The target is ZapC, a cell division protein from Ferrimonas, possibly represented here by a single domain.

Target sequence: MYITPEPCWAWMYHHDEDKLALELGEDWLFLSPFSARHLIPDSLHGAAFSAQHADYYNDVLDRLRKQLPNSAPEVVQIALNLTAAHFFSLPMMPKSWFFQTSAHIAYACNGKLVELDTGSERARFAVVDGGEQSSLLMLLEQSLALGNKKTMKQFELIKVMNDRLSPCQSLKHRRIVAA

Starting minibinder, 71 residues: SDPRKKEVKIEVEKDGEIVDAVGYLSEDGDIFVEISSNGFVIEFLRKNAKKTEISDDELISLINEFVELFQ

Backbone model:
């Protein structure tokens, strides 16, 4: 089952791990992948898990579980990381030049899955923030080579113009090749 | 990602799904539970649990306690 926000949920910065964490009640911390150098200063002082955080989390969780075949813990991880990124990440400039323009029209709403194409490979991202012209995205693959010796790791963020987004393609879609 | 002093690995079946879970004590004395499947490795940390050692039975109990959060 999926976990849902409770009044005891609270953000804290775990200094030994150098990561933003979420207290989940009695004795458990969820450890996000985000370090202070990528986050606004408020992340270091702790924060309640507000009604706005809960609204965002529940919205993206609901959207993700309809799109992903993943287990409940994996979907929760993605939703919590999206929430952390949405409320605490530093502002970013678009870096669209790593990706091909898309022939498709894709609407970017929070928690939607999209694909980006480097010209060499396609990768799945989740939308953190869907804007009118650009969107903040979070990588779902274990890694993605961007070219120029740059690589994204799972859950790293990138902002791109919306003309780079395409719908997430099913792996079940195959061309039948006649021998 | 931390060096591990001790770990226990178990498979947990829930609603027909097999989830691999690892409980471990880090070199820094923190206790973690990891759940992995489909290329995702999820880490949770036991709050305020700095230890120099921990038993297999304690780690298994913590794994099971954590898995129950996803009822």
């Amino acid at each position: 089952m999926y976990i849902t926000p409770e009044p005891c949920w609270a953000w804290m910065y775990h200094h030994d791990e150098d990561k933003l964490a979420l207290e989940l009640g009695e004795d458990w911390l969820f450890l996000s992948p985000f370090s202070a150098r990528h986050l606004i200063p408020d992340s270091l002082h702790g924060a309640a898990f507000s009604a706005q955080h809960a609204d965002y989390y529940n919205d993206v969780l609901d959207r993700l579980r309809k799109q992903l075949p993943n287990s409940a813990p994996e979907v929760v991880q993605i939703a919590l990381n999206l929430t952390a990124a949405h409320f605490f990440s530093l502002p970013m400039m678009p870096k669209s030049w790593f990706f091909q323009t898309s022939a498709h029209i894709a609407y970017a709403c929070n928690g939607k899955l999209v694909e980006l194409d480097t010209g060499s490979e396609r990768a799945r991202f989740a939308v953190v923030d869907g804007g009118e012209q650009s969107s903040l995205l979070m990588l779902l693959e274990q890694s993605l080579a961007l070219g120029n010796k740059k690589t994204m790791k799972q859950f790293e963020l990138i902002k791109v113009m919306n003309d780079r987004l395409s719908p997430c393609q099913s792996l079940k879609h195959r061309r039948i090749v006649a021998a | 990602s931390d060096p591990r002093k001790k770990e226990v690995k178990i498979e947990v079946e829930k609603d027909g799904e097999i989830v691999d879970a690892v409980g471990y004590l880090s070199e820094d004395g923190d206790i973690f539970v990891e759940i992995s499947s489909n290329g995702f490795v999820i880490e949770f940390l036991r709050k305020n649990a700095k230890k120099t050692e921990i038993s297999d039975d304690e780690l298994i109990s913590l794994i099971n306690e954590f898995v129950e959060l996803f009822q």

The site on ZapC spans a strand running from Trp28 to Leu31, a helix bearing Pro73, Glu74 and Gln77, the N-terminus and nearby loops. All structures and binding outcomes here come from computer prediction, and none has been measured experimentally. Mutations are always in the binder, and each trial is compared with the current lead, initially the starting design.

## Trial 1

What follows from p.Gly39Tyr, p.Ile42His and p.Phe70Ile together? Gly39's backbone hydrogen-bonds to target Gln142, Ile42 rests on the target helix, and Phe70 touches that helix and the N-terminus.

Predicted affinity is far lower, and the starting design stays. No reliable bound arrangement emerges, so contacts cannot identify the responsible mutation.

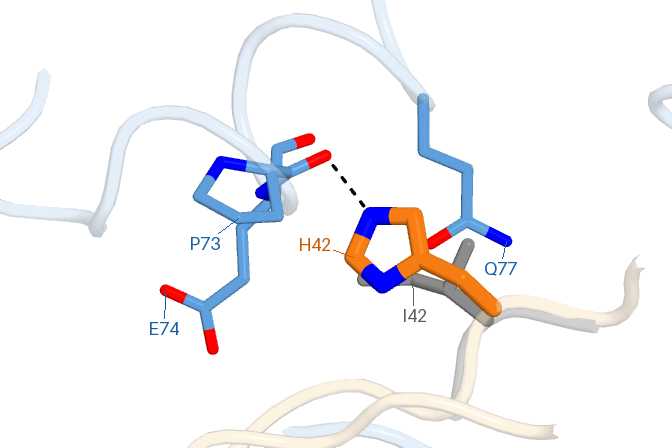
The p.Ile42His site, with the old side chain gray, the new one orange, and target Pro73, Glu74 and Gln77 blue. Throughout, dashed lines are the polar contacts of just the one model drawn; the discussion ignores those that don't recur across predictions.

## Trial 2

Binder Phe70 packs against target Ile3, Pro73 and Val76 and shares a backbone hydrogen bond with Met1. What does p.Phe70Met do?

It brings a predicted gain and is carried forward. Met70 lies against target Met1 and Ile3, giving up the backbone bond and helix contacts. Its flexibility may suit the chain end, though the contacts offer no clear explanation.

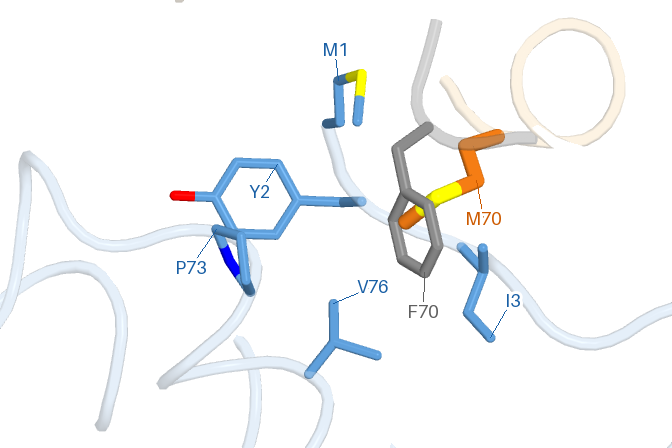
Mutation p.Phe70Met beside target Met1, Ile3, Pro73 and Val76.

## Trial 3

Binder Val33 and Leu62 both touch target Trp28. How does the design fare with p.Val33Ile and p.Leu62His?

Predicted affinity is lower, so neither is kept. Both replacements still reach Trp28, but binder Lys47 loses contacts with target Gly25, Glu26 and Trp28. Added bulk or polarity beside the indole ring may disturb the neighboring loop contacts.

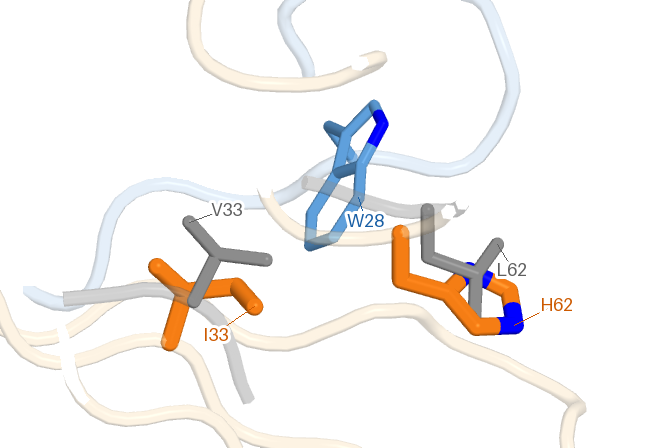
Mutations p.Val33Ile and p.Leu62His around target Trp28.

## Trial 4

What happens when p.Asp2Arg reverses the charge of a loop residue with no steady target contact?

Predicted affinity is higher, and this becomes the current lead. Arg2 forms a salt bridge with target Glu17, which probably outweighs its proximity to the target's positive Lys19.

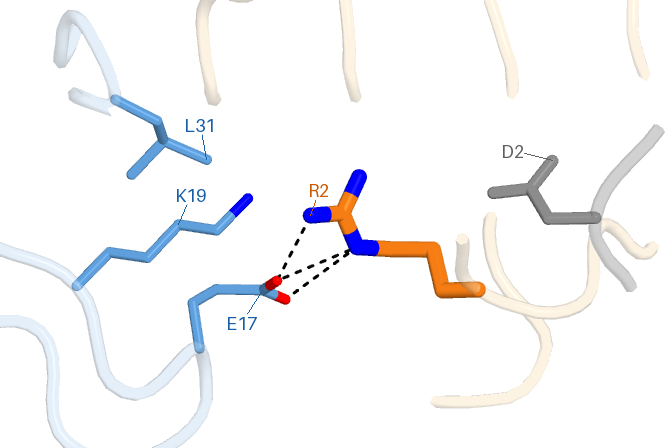
Mutation p.Asp2Arg near target Glu17 and Lys19, with the old binder overlaid on the new pose.

## Trial 5

Binder Ser37 hydrogen-bonds to target Ser71 and touches Pro73, while Val67 grazes target Met1. What comes of p.Ser37Trp with p.Val67Met?

The predicted loss is large, and both are dropped. Trp37 contacts target Asn70, Ser71 and Pro73, and Met67 meets Met1, but binder Glu43 loses its backbone bond to target Leu31. Accommodating larger side chains may strain the pairing between binder and target strands.

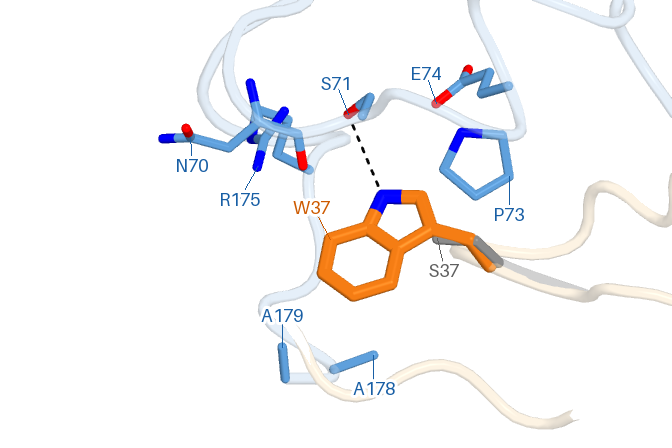
Mutation p.Ser37Trp near target Asn70, Ser71 and Pro73.

## Trial 6

How do p.Phe40Gln, p.Leu45His and p.Lys47His affect the design? Phe40 nestles among target Glu74, Ile78, Leu140 and Phe155. Leu45 and Lys47 pair with the target backbone at Leu29 and Asp27, and Lys47 forms a salt bridge with Glu23.

Predicted affinity falls sharply, leaving the current lead in place. The complex cannot be modelled with confidence. Losing nonpolar packing or the salt bridge could be responsible, but these effects are not separated.

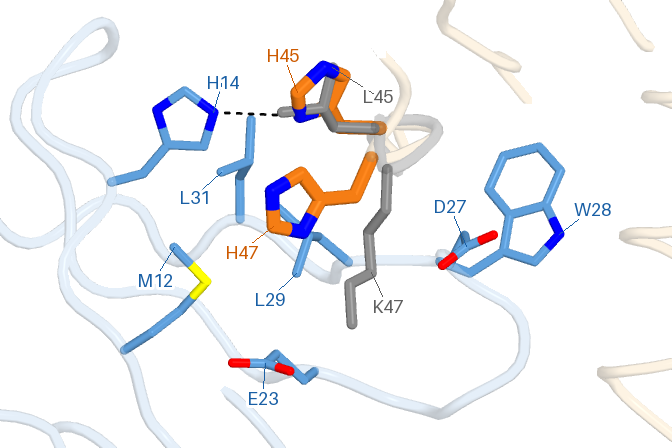
Mutations p.Lys47His and p.Leu45His near target His14, Glu23, Asp27 and Leu29.

## Trial 7

Binder Phe32 only brushes target Glu17 and Leu31. What is the effect of p.Phe32Arg?

The result is a predicted loss, so Phe32 stays. Arg32 makes a salt bridge with target Glu17, but binder Arg2 already engages that residue. A second arginine may add too little to repay removing the aromatic ring.

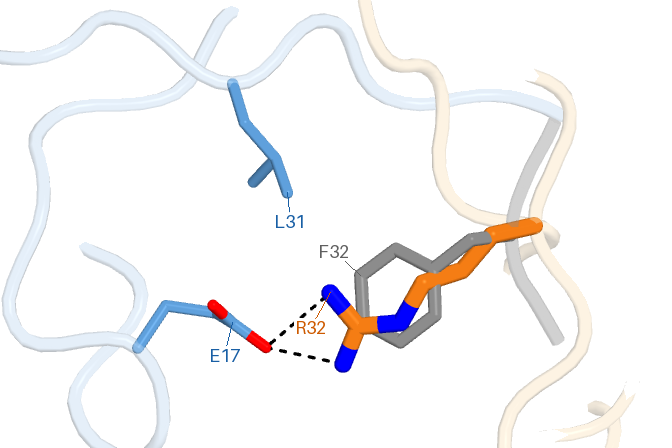
Mutation p.Phe32Arg beside target Glu17 and Leu31.

## Trial 8

Does p.Leu69Met matter, given that Leu69 leans on target Trp28?

Predicted affinity is essentially unchanged, and Leu69 is retained. Met69 touches target Leu24 as well as Trp28, suggesting that either nonpolar side chain serves.

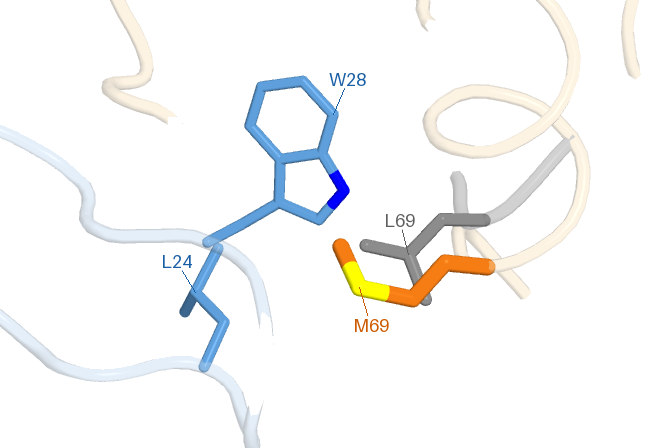
Mutation p.Leu69Met beside target Leu24 and Trp28.

## Trial 9

Binder Val33 sits against target Trp28. What follows from p.Val33Thr?

A large predicted loss rules it out, and no dependable binding pose remains. Threonine has nearly valine's shape but swaps a methyl for a hydroxyl, which is probably costly to bury against the indole without a hydrogen-bond partner.

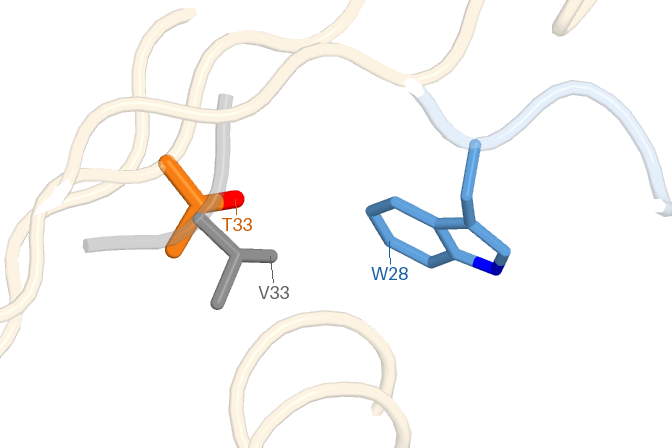
Mutation p.Val33Thr beside target Trp28.

## Trial 10

Binder Phe66 contacts target Trp28, and Met70 contacts target Met1 and Ile3. What do p.Phe66Val and p.Met70Phe do together?

Predicted affinity is far higher, and both enter the current lead. Val66 still touches Trp28, while Phe70 regains its backbone bond to Met1 and its helix packing. Binder Glu43 adds a salt bridge to target Lys19. Since methionine outperformed phenylalanine at position 70 in trial 2, the smaller Val66 may be easing the fit around Trp28, although it is not tested alone.

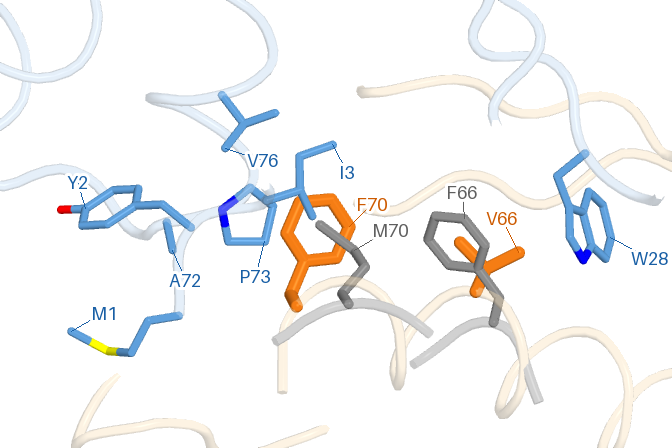
Mutations p.Met70Phe and p.Phe66Val with target Met1, Ile3, Trp28, Pro73 and Val76.

## Trial 11

What results from p.Leu45Phe, p.Leu62Ile and p.Glu65Met? Leu45 lies on target His14, Leu29 and Leu31, while Leu62 touches target Trp28 and Glu65 hydrogen-bonds to it.

Predicted affinity is lower, and the set is discarded. Phe45 and Ile62 keep their predecessors' contacts, but Met65 scarcely reaches Trp28. The missing hydrogen bond may contribute, as may those lost from binder Ser37 and Gly39 to target Glu74 and Gln154.

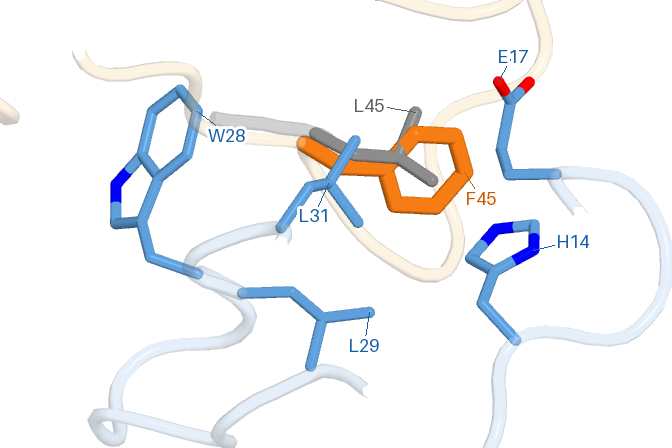
Mutation p.Leu45Phe among target His14, Leu29 and Leu31.

## Trial 12

Binder Arg2 pairs with target Glu17, and Phe70 spans the target's N-terminus and helix. How do p.Arg2Val and p.Phe70Asp compare?

Predicted affinity holds about level, and the current lead stands. Val2 has no stable contact, while Asp70 hydrogen-bonds to the backbone of target Met1 and touches Ile3. New bonds from binder Asp15 and binder Glu17 to the target backbone may offset the lost contacts.

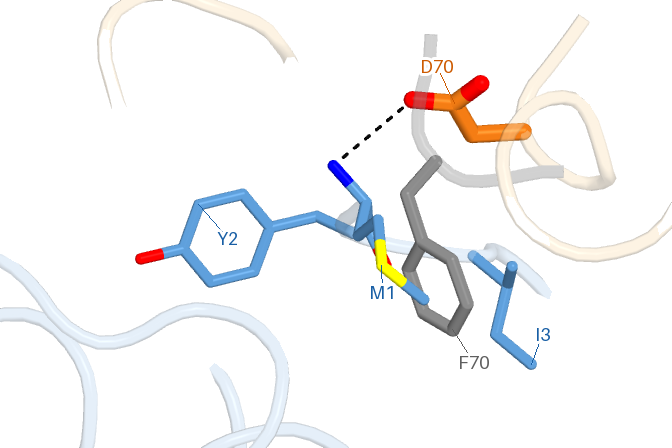
Mutation p.Phe70Asp near target Met1, Tyr2 and Ile3, with the old binder overlaid on the new pose.

## Trial 13

Binder Val19 lightly touches target Ser71, and Phe44 covers target Leu24, Trp28 and Phe30. What happens with p.Val19Gln and p.Phe44Leu?

There is no clear predicted change, so neither is adopted. Gln19 hydrogen-bonds to Ser71, whereas Leu44 retains only Trp28. The effects may cancel, or both may be small.

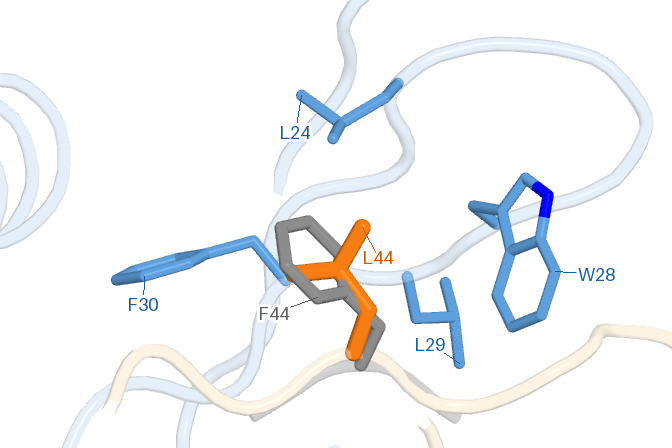
Mutation p.Phe44Leu near target Leu24, Trp28 and Phe30.

## Trial 14

What do p.Leu45Lys, p.Arg46Lys and p.Glu65Ser bring? Leu45 contacts target His14, Leu29 and Leu31, Arg46 lies along target Asp27 and Trp28, and Glu65 hydrogen-bonds to Trp28.

Predicted affinity stays much the same, and the current lead is kept. Lys45 and Lys46 form salt bridges with target Glu17 and Asp27 respectively, and Ser65 preserves the Trp28 bond. Hydrogen bonds lost elsewhere may balance the new charge pairs.

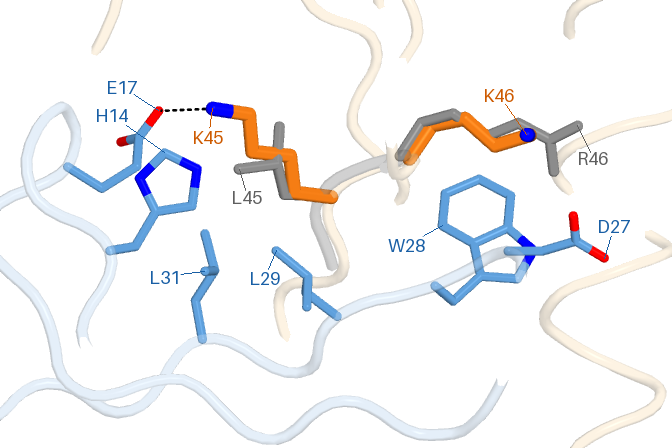
Mutations p.Leu45Lys and p.Arg46Lys with target His14, Glu17, Asp27 and Trp28.

## Trial 15

With binder Arg46 resting on target Asp27 and Trp28, what does p.Arg46His do?

Neither a predicted gain nor a loss emerges, and Arg46 remains. His46 touches only Trp28, which all three side chains tried here reach, so that contact may suffice.

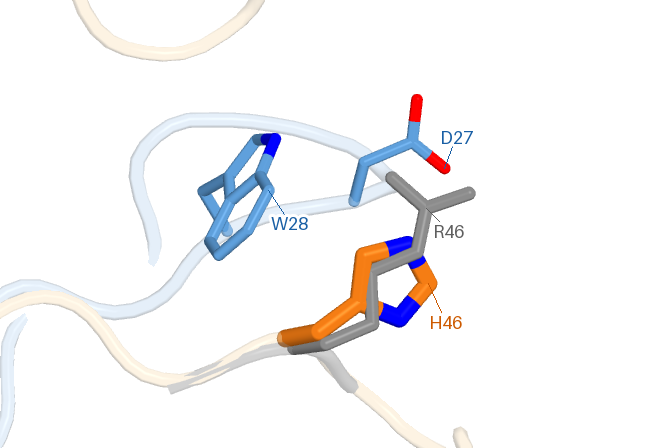
Mutation p.Arg46His beside target Asp27 and Trp28.

## Trial 16

Binder Lys14 has no lasting target contact, Ile35 touches target Pro73, and Ile42 touches target Phe30 and Gln77. How do p.Lys14Ile, p.Ile35Leu and p.Ile42Met fare?

They give a predicted gain and are carried forward. All three contact target Pro73, and Met42 also reaches Phe30, Val76 and Gln77. Fuller nonpolar coverage of the helix is the likely reason, though no single mutation can be credited.

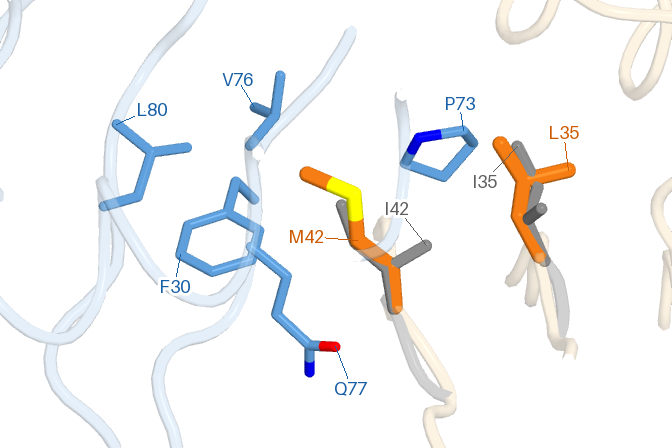
Mutations p.Ile42Met and p.Ile35Leu with target Phe30, Pro73, Val76 and Gln77.

## What the target wants

The best design overall comes from trial 16, with far higher predicted affinity than the start. It carries p.Asp2Arg, p.Lys14Ile, p.Ile35Leu, p.Ile42Met and p.Phe66Val.

Final sequence: SRPRKKEVKIEVEIDGEIVDAVGYLSEDGDIFVELSSNGFVMEFLRKNAKKTEISDDELISLINEVVELFQ

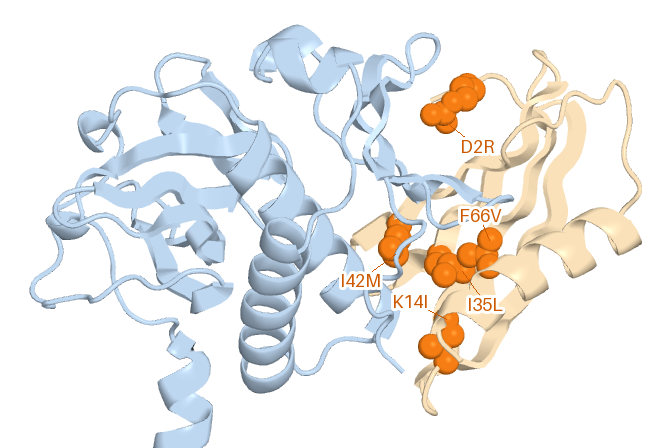
The final complex, with the target pale blue, the binder pale orange and side chains that differ from the start as orange spheres.

The predictions favor nonpolar cover for two target residues: Trp28, through binder Val33, Leu62 and a compact Val66, and Pro73, through binder Ile14, Leu35 and Met42. The best design also retains aromatic Phe40, a hydrogen-bonding side chain at 65, and backbone pairing from positions 43, 45 and 47 to target Leu31, Leu29 and Asp27. Positive side chains at binder positions 2 and 47 complement target Glu17 and Glu23, while binder positions 46, 69 and 70 accept some variety.

The predictions disfavor a polar residue at binder position 33 and an extra arginine at 32. Bulky residues at 37 or 39 and a polar one at 40 also look risky, though they appear only alongside other mutations.